Nanobody design against a Kingella DUF1311 protein

The site on this DUF1311 domain-containing protein from Kingella posed a mixed chemical problem. Across its helices and loops, exposed aromatic side chains lay among amides, acids and bases, so a binder had to cover nonpolar surface while still giving the neighboring polar groups suitable partners. All structures and binding effects described here came from computation, and none was tested by experiment.

Target sequence: MKKRATIALVFALIAGSAQANTPAAESEYDPRDYPKMTQCFNAAEQANNGILADFDAQDCYQDEISRQEKRMNAALAKLNARKPAQKAQLKREQARWLNKRKADSDKEFEGPATNGYGVMLKMTADRADALEKRLAR

Starting nanobody: QVQLQESGGGLVQAGGSLRLSCAASGSISDDAYVTWYRQAPGKQREWVATMLTDGRGSYASSVEGRFTLSRDNAKNTVYLQMNSLKPEDTAVYYCNLFQGSKSYWGQGTQVTVSS

Co-folded model of the target and the binder:
């Protein structure tokens, strides 16, 4: 099935692919990185005759974003406890990161809604990873 | 905990207008996404429009040019102005609010467009 024209044009220009894209679940996503979201997509697709509807994909993305935000916030709390003198700096860093996530996500929401959630998810997971690495040092 | 309530649905003749409201029980953050979906009888729920955080709307091709999103932060409400309504627009309309990494849904409001 062809992807929506806006998705296909954007991805073809950026990635060089002629394929129409489903809501960005597949193009922004490695199943190994998000096993619970993968399970959510598979369950929704099976319940809907092999079709992953935009509505169901949105819920799956939103649930995973929530999980990654919890990871990020827990790492922030531990960093604040370990280095209280740097708390104001970390707050400023986090505010700048949130503004960038908002801007990058809004750009992708100009197409299918799941593209925006896909960017939001990846940025949040990457931030959680970075903060956890700072804790492990 | 935010609760959403849609309102403004009803029966209208083709070519008419309705304004739907999605009212939140608390403030809608400036980085929230508000999305409208609709479900016609016997069909899957489909995306209609998304209010971007910068206040612009993104619209499905079937409604672009006819539907307009707007936001009143003092009333914690997002509006969907629906003009030039067609019988194909008949559906239950749902709003979704995504903020603080949580998803909130209203219970829906019926829009019926008679020919």
């Amino acid at each position: 099935m062809k992807k929506r024209a806006t998705i296909a044009l954007v991805f073809a220009l950026i990635a060089g692919s002629a394929q129409a894209n489903t809501p960005a679940a597949e193009s922004e996503y490695d199943p190994r990185d998000y096993p619970k979201m993968t399970q959510c997509f598979n369950a929704a697709e099976q319940a809907n005759n092999g079709i992953l509807a935009d509505f169901d994909a949105q819920d799956c993305y939103q649930d995973e974003i929530s999980r990654q935000e919890k990871r990020m916030n827990a790492a922030l709390a531990k960093l604040n406890a370990r280095k209280p003198a740097q708390k104001a700096q970390l707050k400023r860093e986090q505010a700048r990161w949130l503004n960038k996530r908002k801007a990058d996500s809004d750009k992708e929401f100009e197409g299918p809604a799941t593209n925006g959630y896909g960017v939001m998810l990846k940025m949040t997971a990457d931030r959680a990873d970075a903060l956890e690495k700072r804790l492990a040092r | 905990q935010v609760q959403l309530q849609e309102s403004g649905g009803g029966l209208v003749q083709a070519g008419g207008s309705l304004r739907l409201s999605c009212a939140a029980s608390g403030s809608i953050s400036d980085d929230a996404y508000v999305t409208w979906y609709r479900q016609a009888p016997g069909k899957q729920r489909e995306w209609v429009a998304t209010m971007l955080t910068d206040g612009r709307g993104s619209y499905a091709s079937s409604v672009e040019g006819r539907f307009t999103l707007s936001r009143d932060n003092a009333k914690n409400t997002v509006y969907l102005q629906m003009n030039s309504l067609k019988p194909e627009d008949t559906a239950v309309y749902y709003c979704n609010l995504f903020q603080g990494s949580k998803s909130y849904w209203g219970q829906g409001t019926q829009v019926t467009v008679s020919s």

Numbering runs sequentially along each chain and follows no antibody scheme. In the starting model, the nanobody's CDR1 and CDR2 faced target K102, D106 and F109, CDR3 lay along the helix bearing target Q62, S66 and E69, and the framework covered target F55. Each variant was made from, and compared with, the best design so far, called the reference. All substitutions were in the binder.

L52T+S103I was strongly disfavored by the calculation. In the reference, L52 in CDR2 rested against target F109, and S103 in CDR3 hydrogen-bonded to target Q62. Threonine offered the ring less nonpolar surface, and isoleucine had no hydroxyl for the amide. Either loss could have mattered, but the variant could not be placed reliably on the target, so its contacts were unknown.

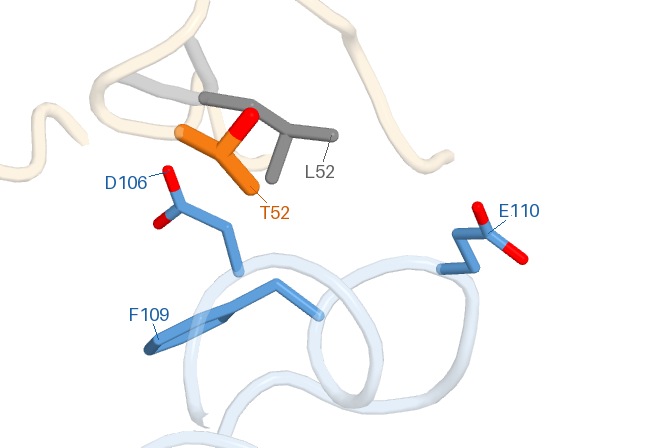
L52T near target D106, F109 and E110, with the old side chain in gray, the new one in orange and target residues in blue. Here and below, any dashes link polar atoms that lie close in one sampled model; some don't hold up in repeat predictions, and the text doesn't count them.

Y33F+N96D was predicted to be severely damaging. Y33 in CDR1 had hydrogen-bonded to target D106 while lying against F109 and M120, and N96 in CDR3 had bonded to target Q58 and Q62. Phenylalanine kept the ring without its hydroxyl, while aspartate exchanged a hydrogen-bond donor for a negative charge. No dependable complex emerged, and the two effects could not be separated.

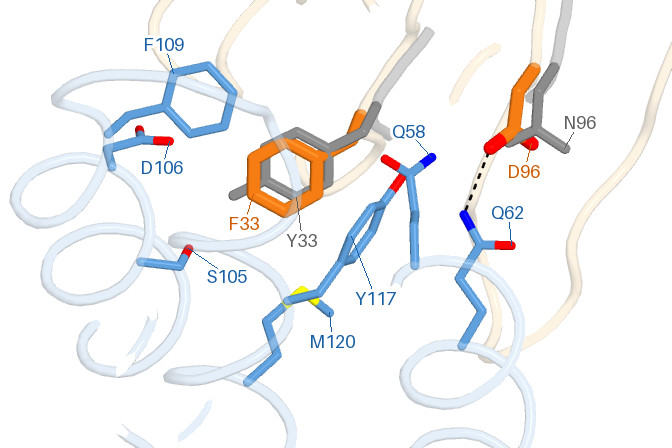
Y33F+N96D among target Q58, Q62, D106, F109 and M120.

The calculation heavily disfavored T35S+S58D, leaving its binding mode unresolved. T35 in CDR1 had only grazed target Q58 and Y117, whereas the binder's S58, in CDR2, had hydrogen-bonded to the backbone of target F109. An aspartate there may have been repelled by nearby target E110, although the loss of the threonine methyl could also have contributed.

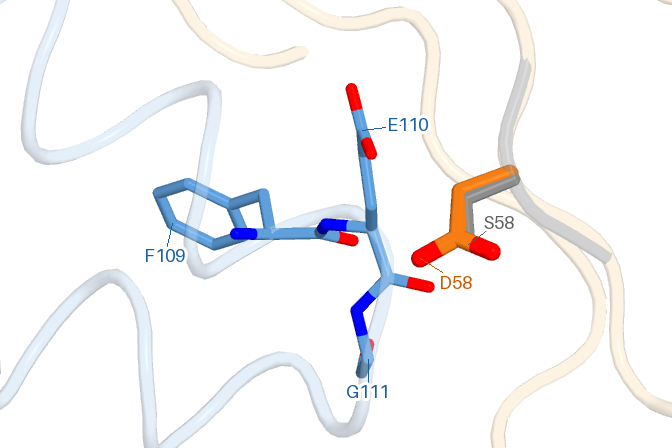
S58D, laid onto the reference pose, beside target F109, E110 and G111.

T53E alone was predicted to do major damage. This CDR2 threonine had fitted against target K102 and D106 and hydrogen-bonded to the latter. Glutamate might have paired with the lysine, but no credible pose was found. The likely explanation was that a longer, negative side chain could not replace a compact donor beside an aspartate.

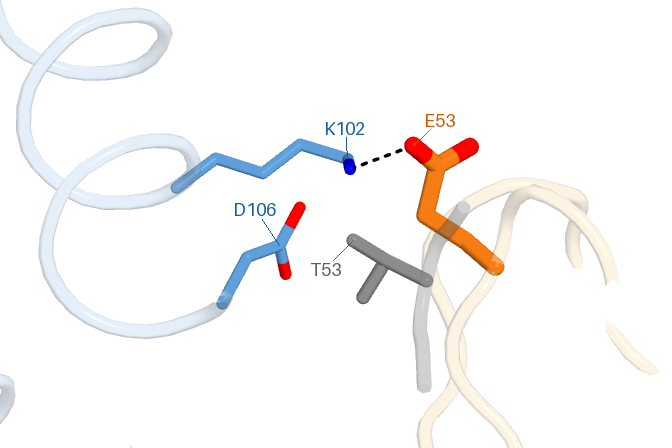
T53E next to target K102 and D106.

R56K+F98N was also disfavored by a wide margin. R56 in CDR2 had formed a salt bridge with target E110, and F98 in CDR3 had nestled among target Q62, I65, Y117 and M120. Lysine preserved the charge, while asparagine gave up a large hydrophobic ring. That made position 98 the more natural suspect, but neither substitution was tried alone and the variant had no trustworthy pose.

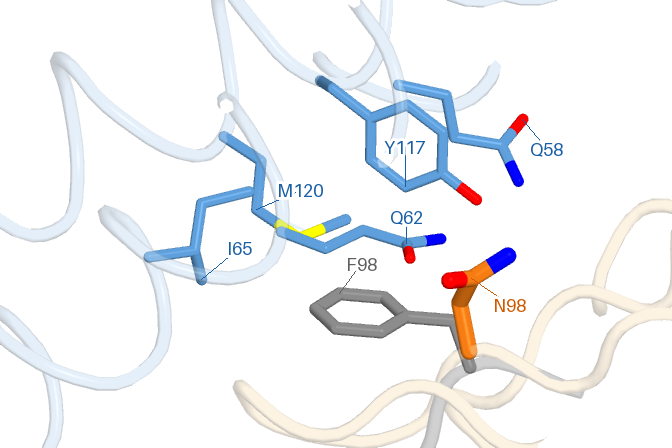
F98N, laid onto the reference pose, among target Q62, I65, Y117 and M120.

G100Q was predicted to be advantageous and became the reference. The CDR3 glycine had made no lasting contact with the target, and the glutamine just brushed target E69. So light a touch did not explain the gain well. Replacing a flexible glycine may also have steadied the loop.

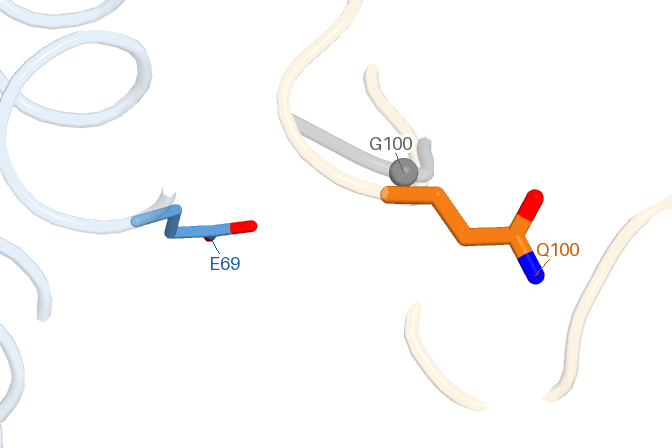
G100Q near target E69.

For R56M+F98Y, the prediction was one of severe damage, with no reliable placement on the target. Methionine removed the charge that had paired R56 with target E110. Tyrosine added a hydroxyl to the ring that had sat against target Q62, I65 and Y117, where there may have been no room or partner for it. Because positions 56 and 98 again changed together, the cause remained ambiguous.

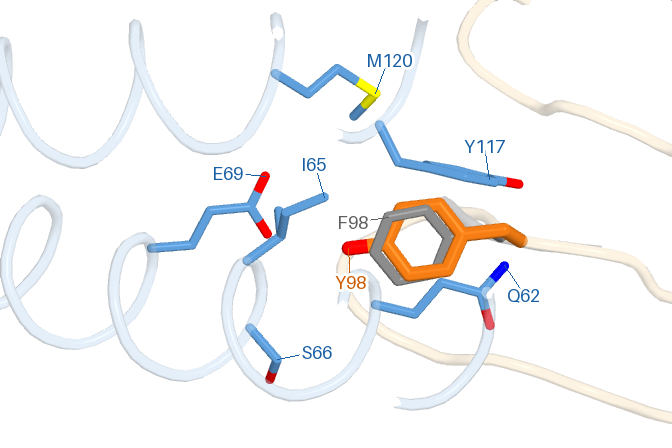
F98Y with target Q62, I65, S66, E69, Y117 and M120.

Q100D was disfavored by the calculation. The glutamine's faint contact with target E69 disappeared, and the aspartate found no steady partner. A shorter side chain carrying the same charge as E69 plausibly suited this edge of the site less well than a neutral amide did.

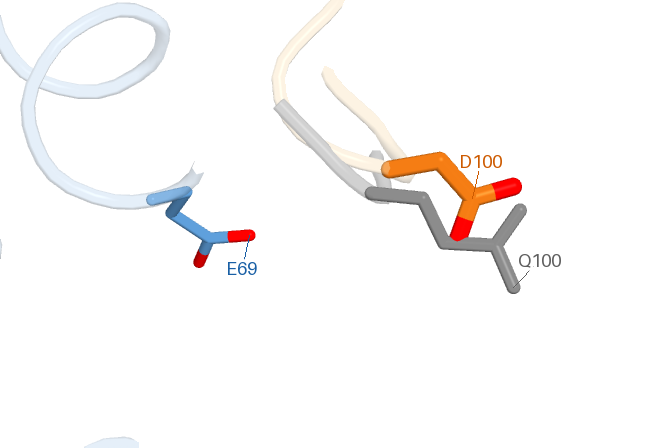
Q100D near target E69.

T50W was predicted to be damaging. In the reference, T50 in CDR2 leaned on target F109; tryptophan kept that packing and added a hydrogen bond to the F109 backbone. The contacts therefore did not account for the outcome. The bulky ring may have carried a cost in fit that outweighed the extra bond.

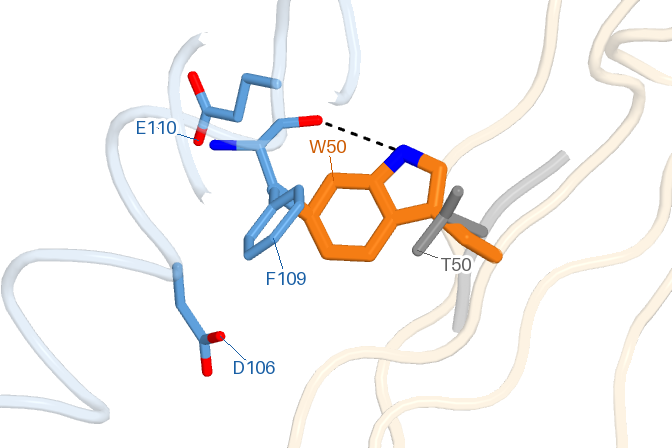
T50W beside target D106, F109 and E110.

The calculation disfavored D54V as well. The binder's D54, in CDR2, had made a backbone hydrogen bond to target D106, despite holding a like charge close to it. Valine removed that repulsion but lost steady contact altogether. Binder Y33 and T53 also stopped packing against D106, and T53 lost its hydrogen bond there. A branched, nonpolar residue may have distorted the turn that presented CDR2 to the aspartate.

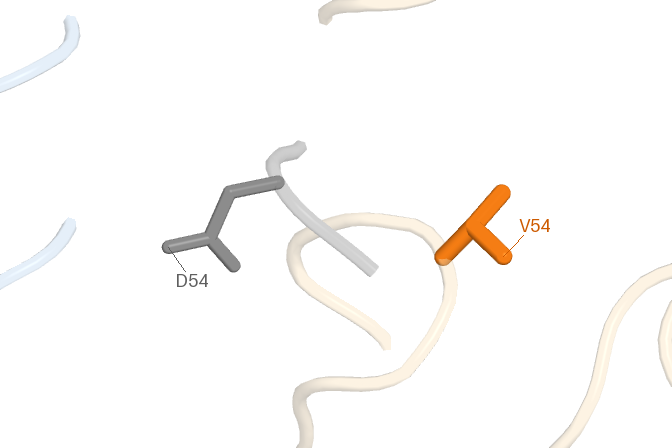
D54V, with the old binder laid onto the new pose and no target residue near enough to be drawn.

R56I was likewise predicted to be damaging. Arginine had both lain against target E110 and formed a salt bridge with it, while isoleucine made no persistent contact. The losses spread: binder Y33 no longer packed against target D106, and binder T50 and S58 lost their respective packing and hydrogen bond with target F109. The long, charged side chain had apparently helped seat the surrounding residues.

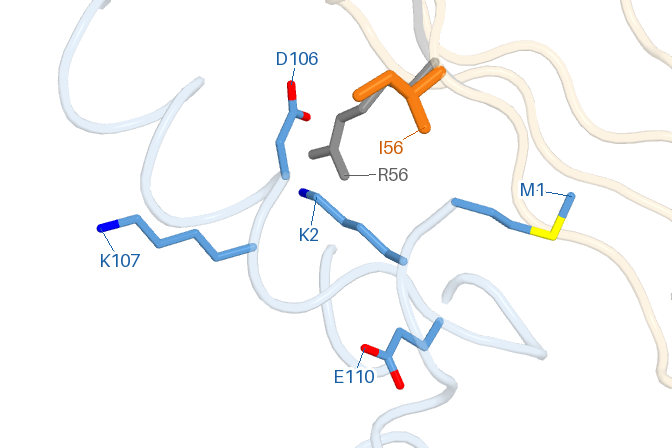
R56I with target D106, K107 and E110, along with M1 and K2.

S58N+S101G was favored by the calculation and became the reference. The binder's S58 had by then been bonding to the backbones of target F109 and G111, and asparagine kept only the F109 bond. In CDR3, glycine gave up the serine's packing against target S66 and E69 but retained the backbone hydrogen bond to S66. Elsewhere, binder R56 gained a bond to the backbone of target D106, and binder T50 lost its packing on F109. These exchanges did not clearly explain the gain, nor show which substitution produced it.

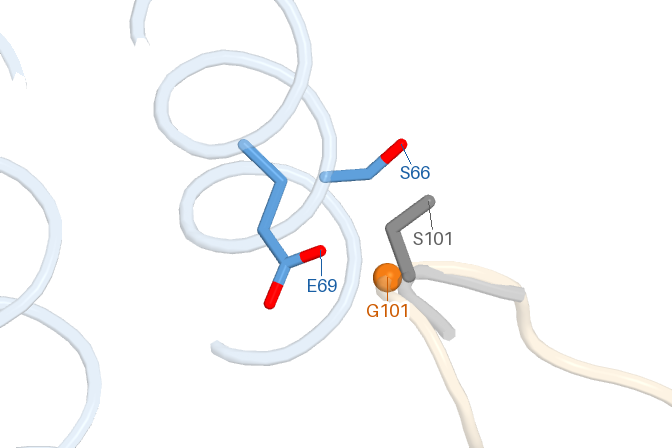
S101G beside target S66 and E69.

L52Y+S103V was predicted to be highly damaging and yielded no convincing complex. L52 had fitted against target D106 and F109, where tyrosine may have been too large. Valine, like the earlier isoleucine, could not reproduce the hydrogen bond from S103 to target Q62. That loss was common to both variants at these positions, but each had also replaced the leucine.

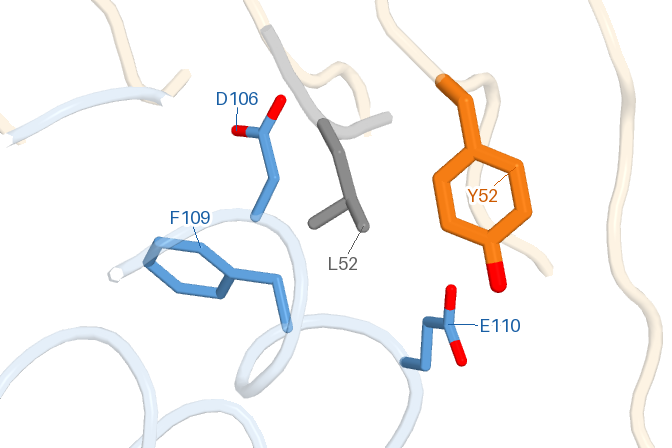
L52Y near target D106, F109 and E110.

The calculation strongly disfavored Y33L+N96R. Leucine lacked both the hydroxyl that had bonded to target D106 and the flat ring that had met F109 and M120. Arginine put a long, charged side chain where a small amide had bridged target Q58 and Q62. Without a well-defined pose, either change remained a plausible cause.

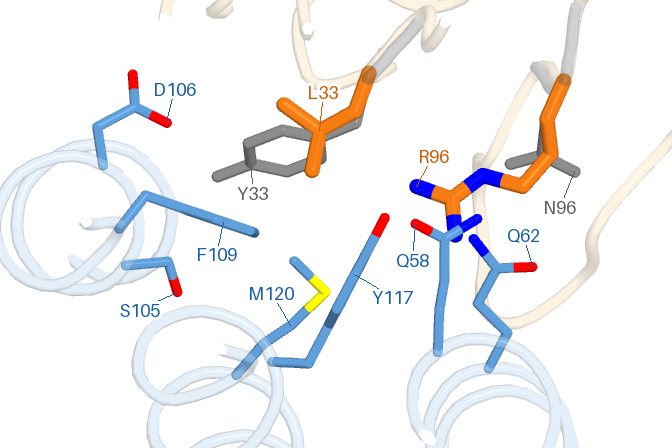
Y33L+N96R, laid onto the reference pose, among target Q58, Q62, D106, F109 and M120.

D54N+N58S was predicted to be advantageous and was carried forward. Asparagine at binder position 54 kept the backbone hydrogen bond to target D106, packed against it and removed the like charge. The restored serine at 58 lay against target F109 instead of bonding to its backbone. Binder Y33 lost its packing on D106 but gained a hydrogen bond to target S105 and contact with Y117, while framework W47 came to rest on the target's own D54. Relieving repulsion without disturbing the turn would fit the contrast with valine, though D54N was not tested alone.

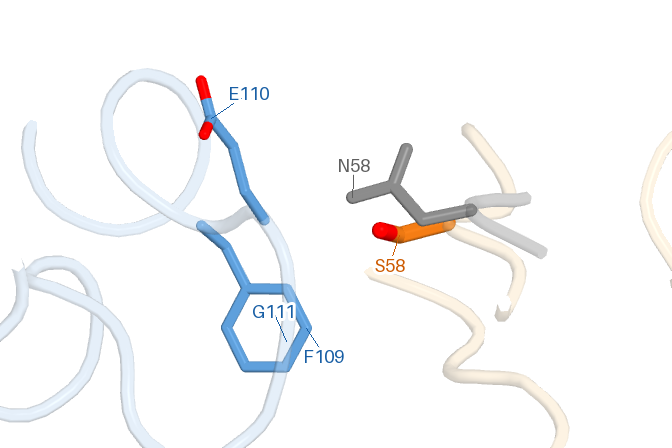
N58S beside target F109, E110 and G111.

This variant was the best overall. It differed from the start by D54N+G100Q+S101G, was favored over it by a large margin, and had a confidently predicted interface.

Final nanobody: QVQLQESGGGLVQAGGSLRLSCAASGSISDDAYVTWYRQAPGKQREWVATMLTNGRGSYASSVEGRFTLSRDNAKNTVYLQMNSLKPEDTAVYYCNLFQQGKSYWGQGTQVTVSS

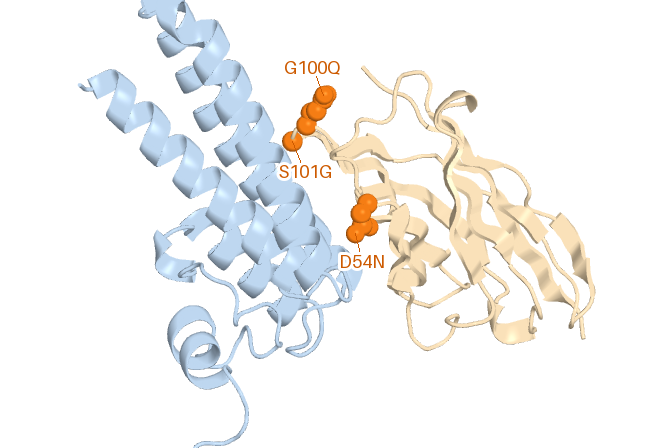
The final complex, with the target in pale blue, the binder in pale orange and side chains that differ from the start as orange spheres.

Taken together, the predictions favored compact, neutral, polar side chains facing target D106, as in binder T53 and N54, with R56 retained nearby. They favored Y33 reaching from target S105 and D106 to F109, Y117 and M120, and modestly sized residues at binder positions 50, 52 and 58 around F109. Along CDR3, the preferred design kept N96 bonded to target Q58 and Q62, S103 bonded to Q62, and the F98 ring against I65 and Y117, with a neutral Q100 and a glycine at 101. Support for binder positions 33, 52, 58, 96, 98, 101 and 103 came only from paired substitutions. Framework Y37, R45 and W105 covered target F55 but were never varied.

The predictions argued against acidic side chains at binder positions 53 and 100, close to the target's own acids, against branched hydrophobic replacements at 54 and 56, and against tryptophan at 50, even though it added a hydrogen bond.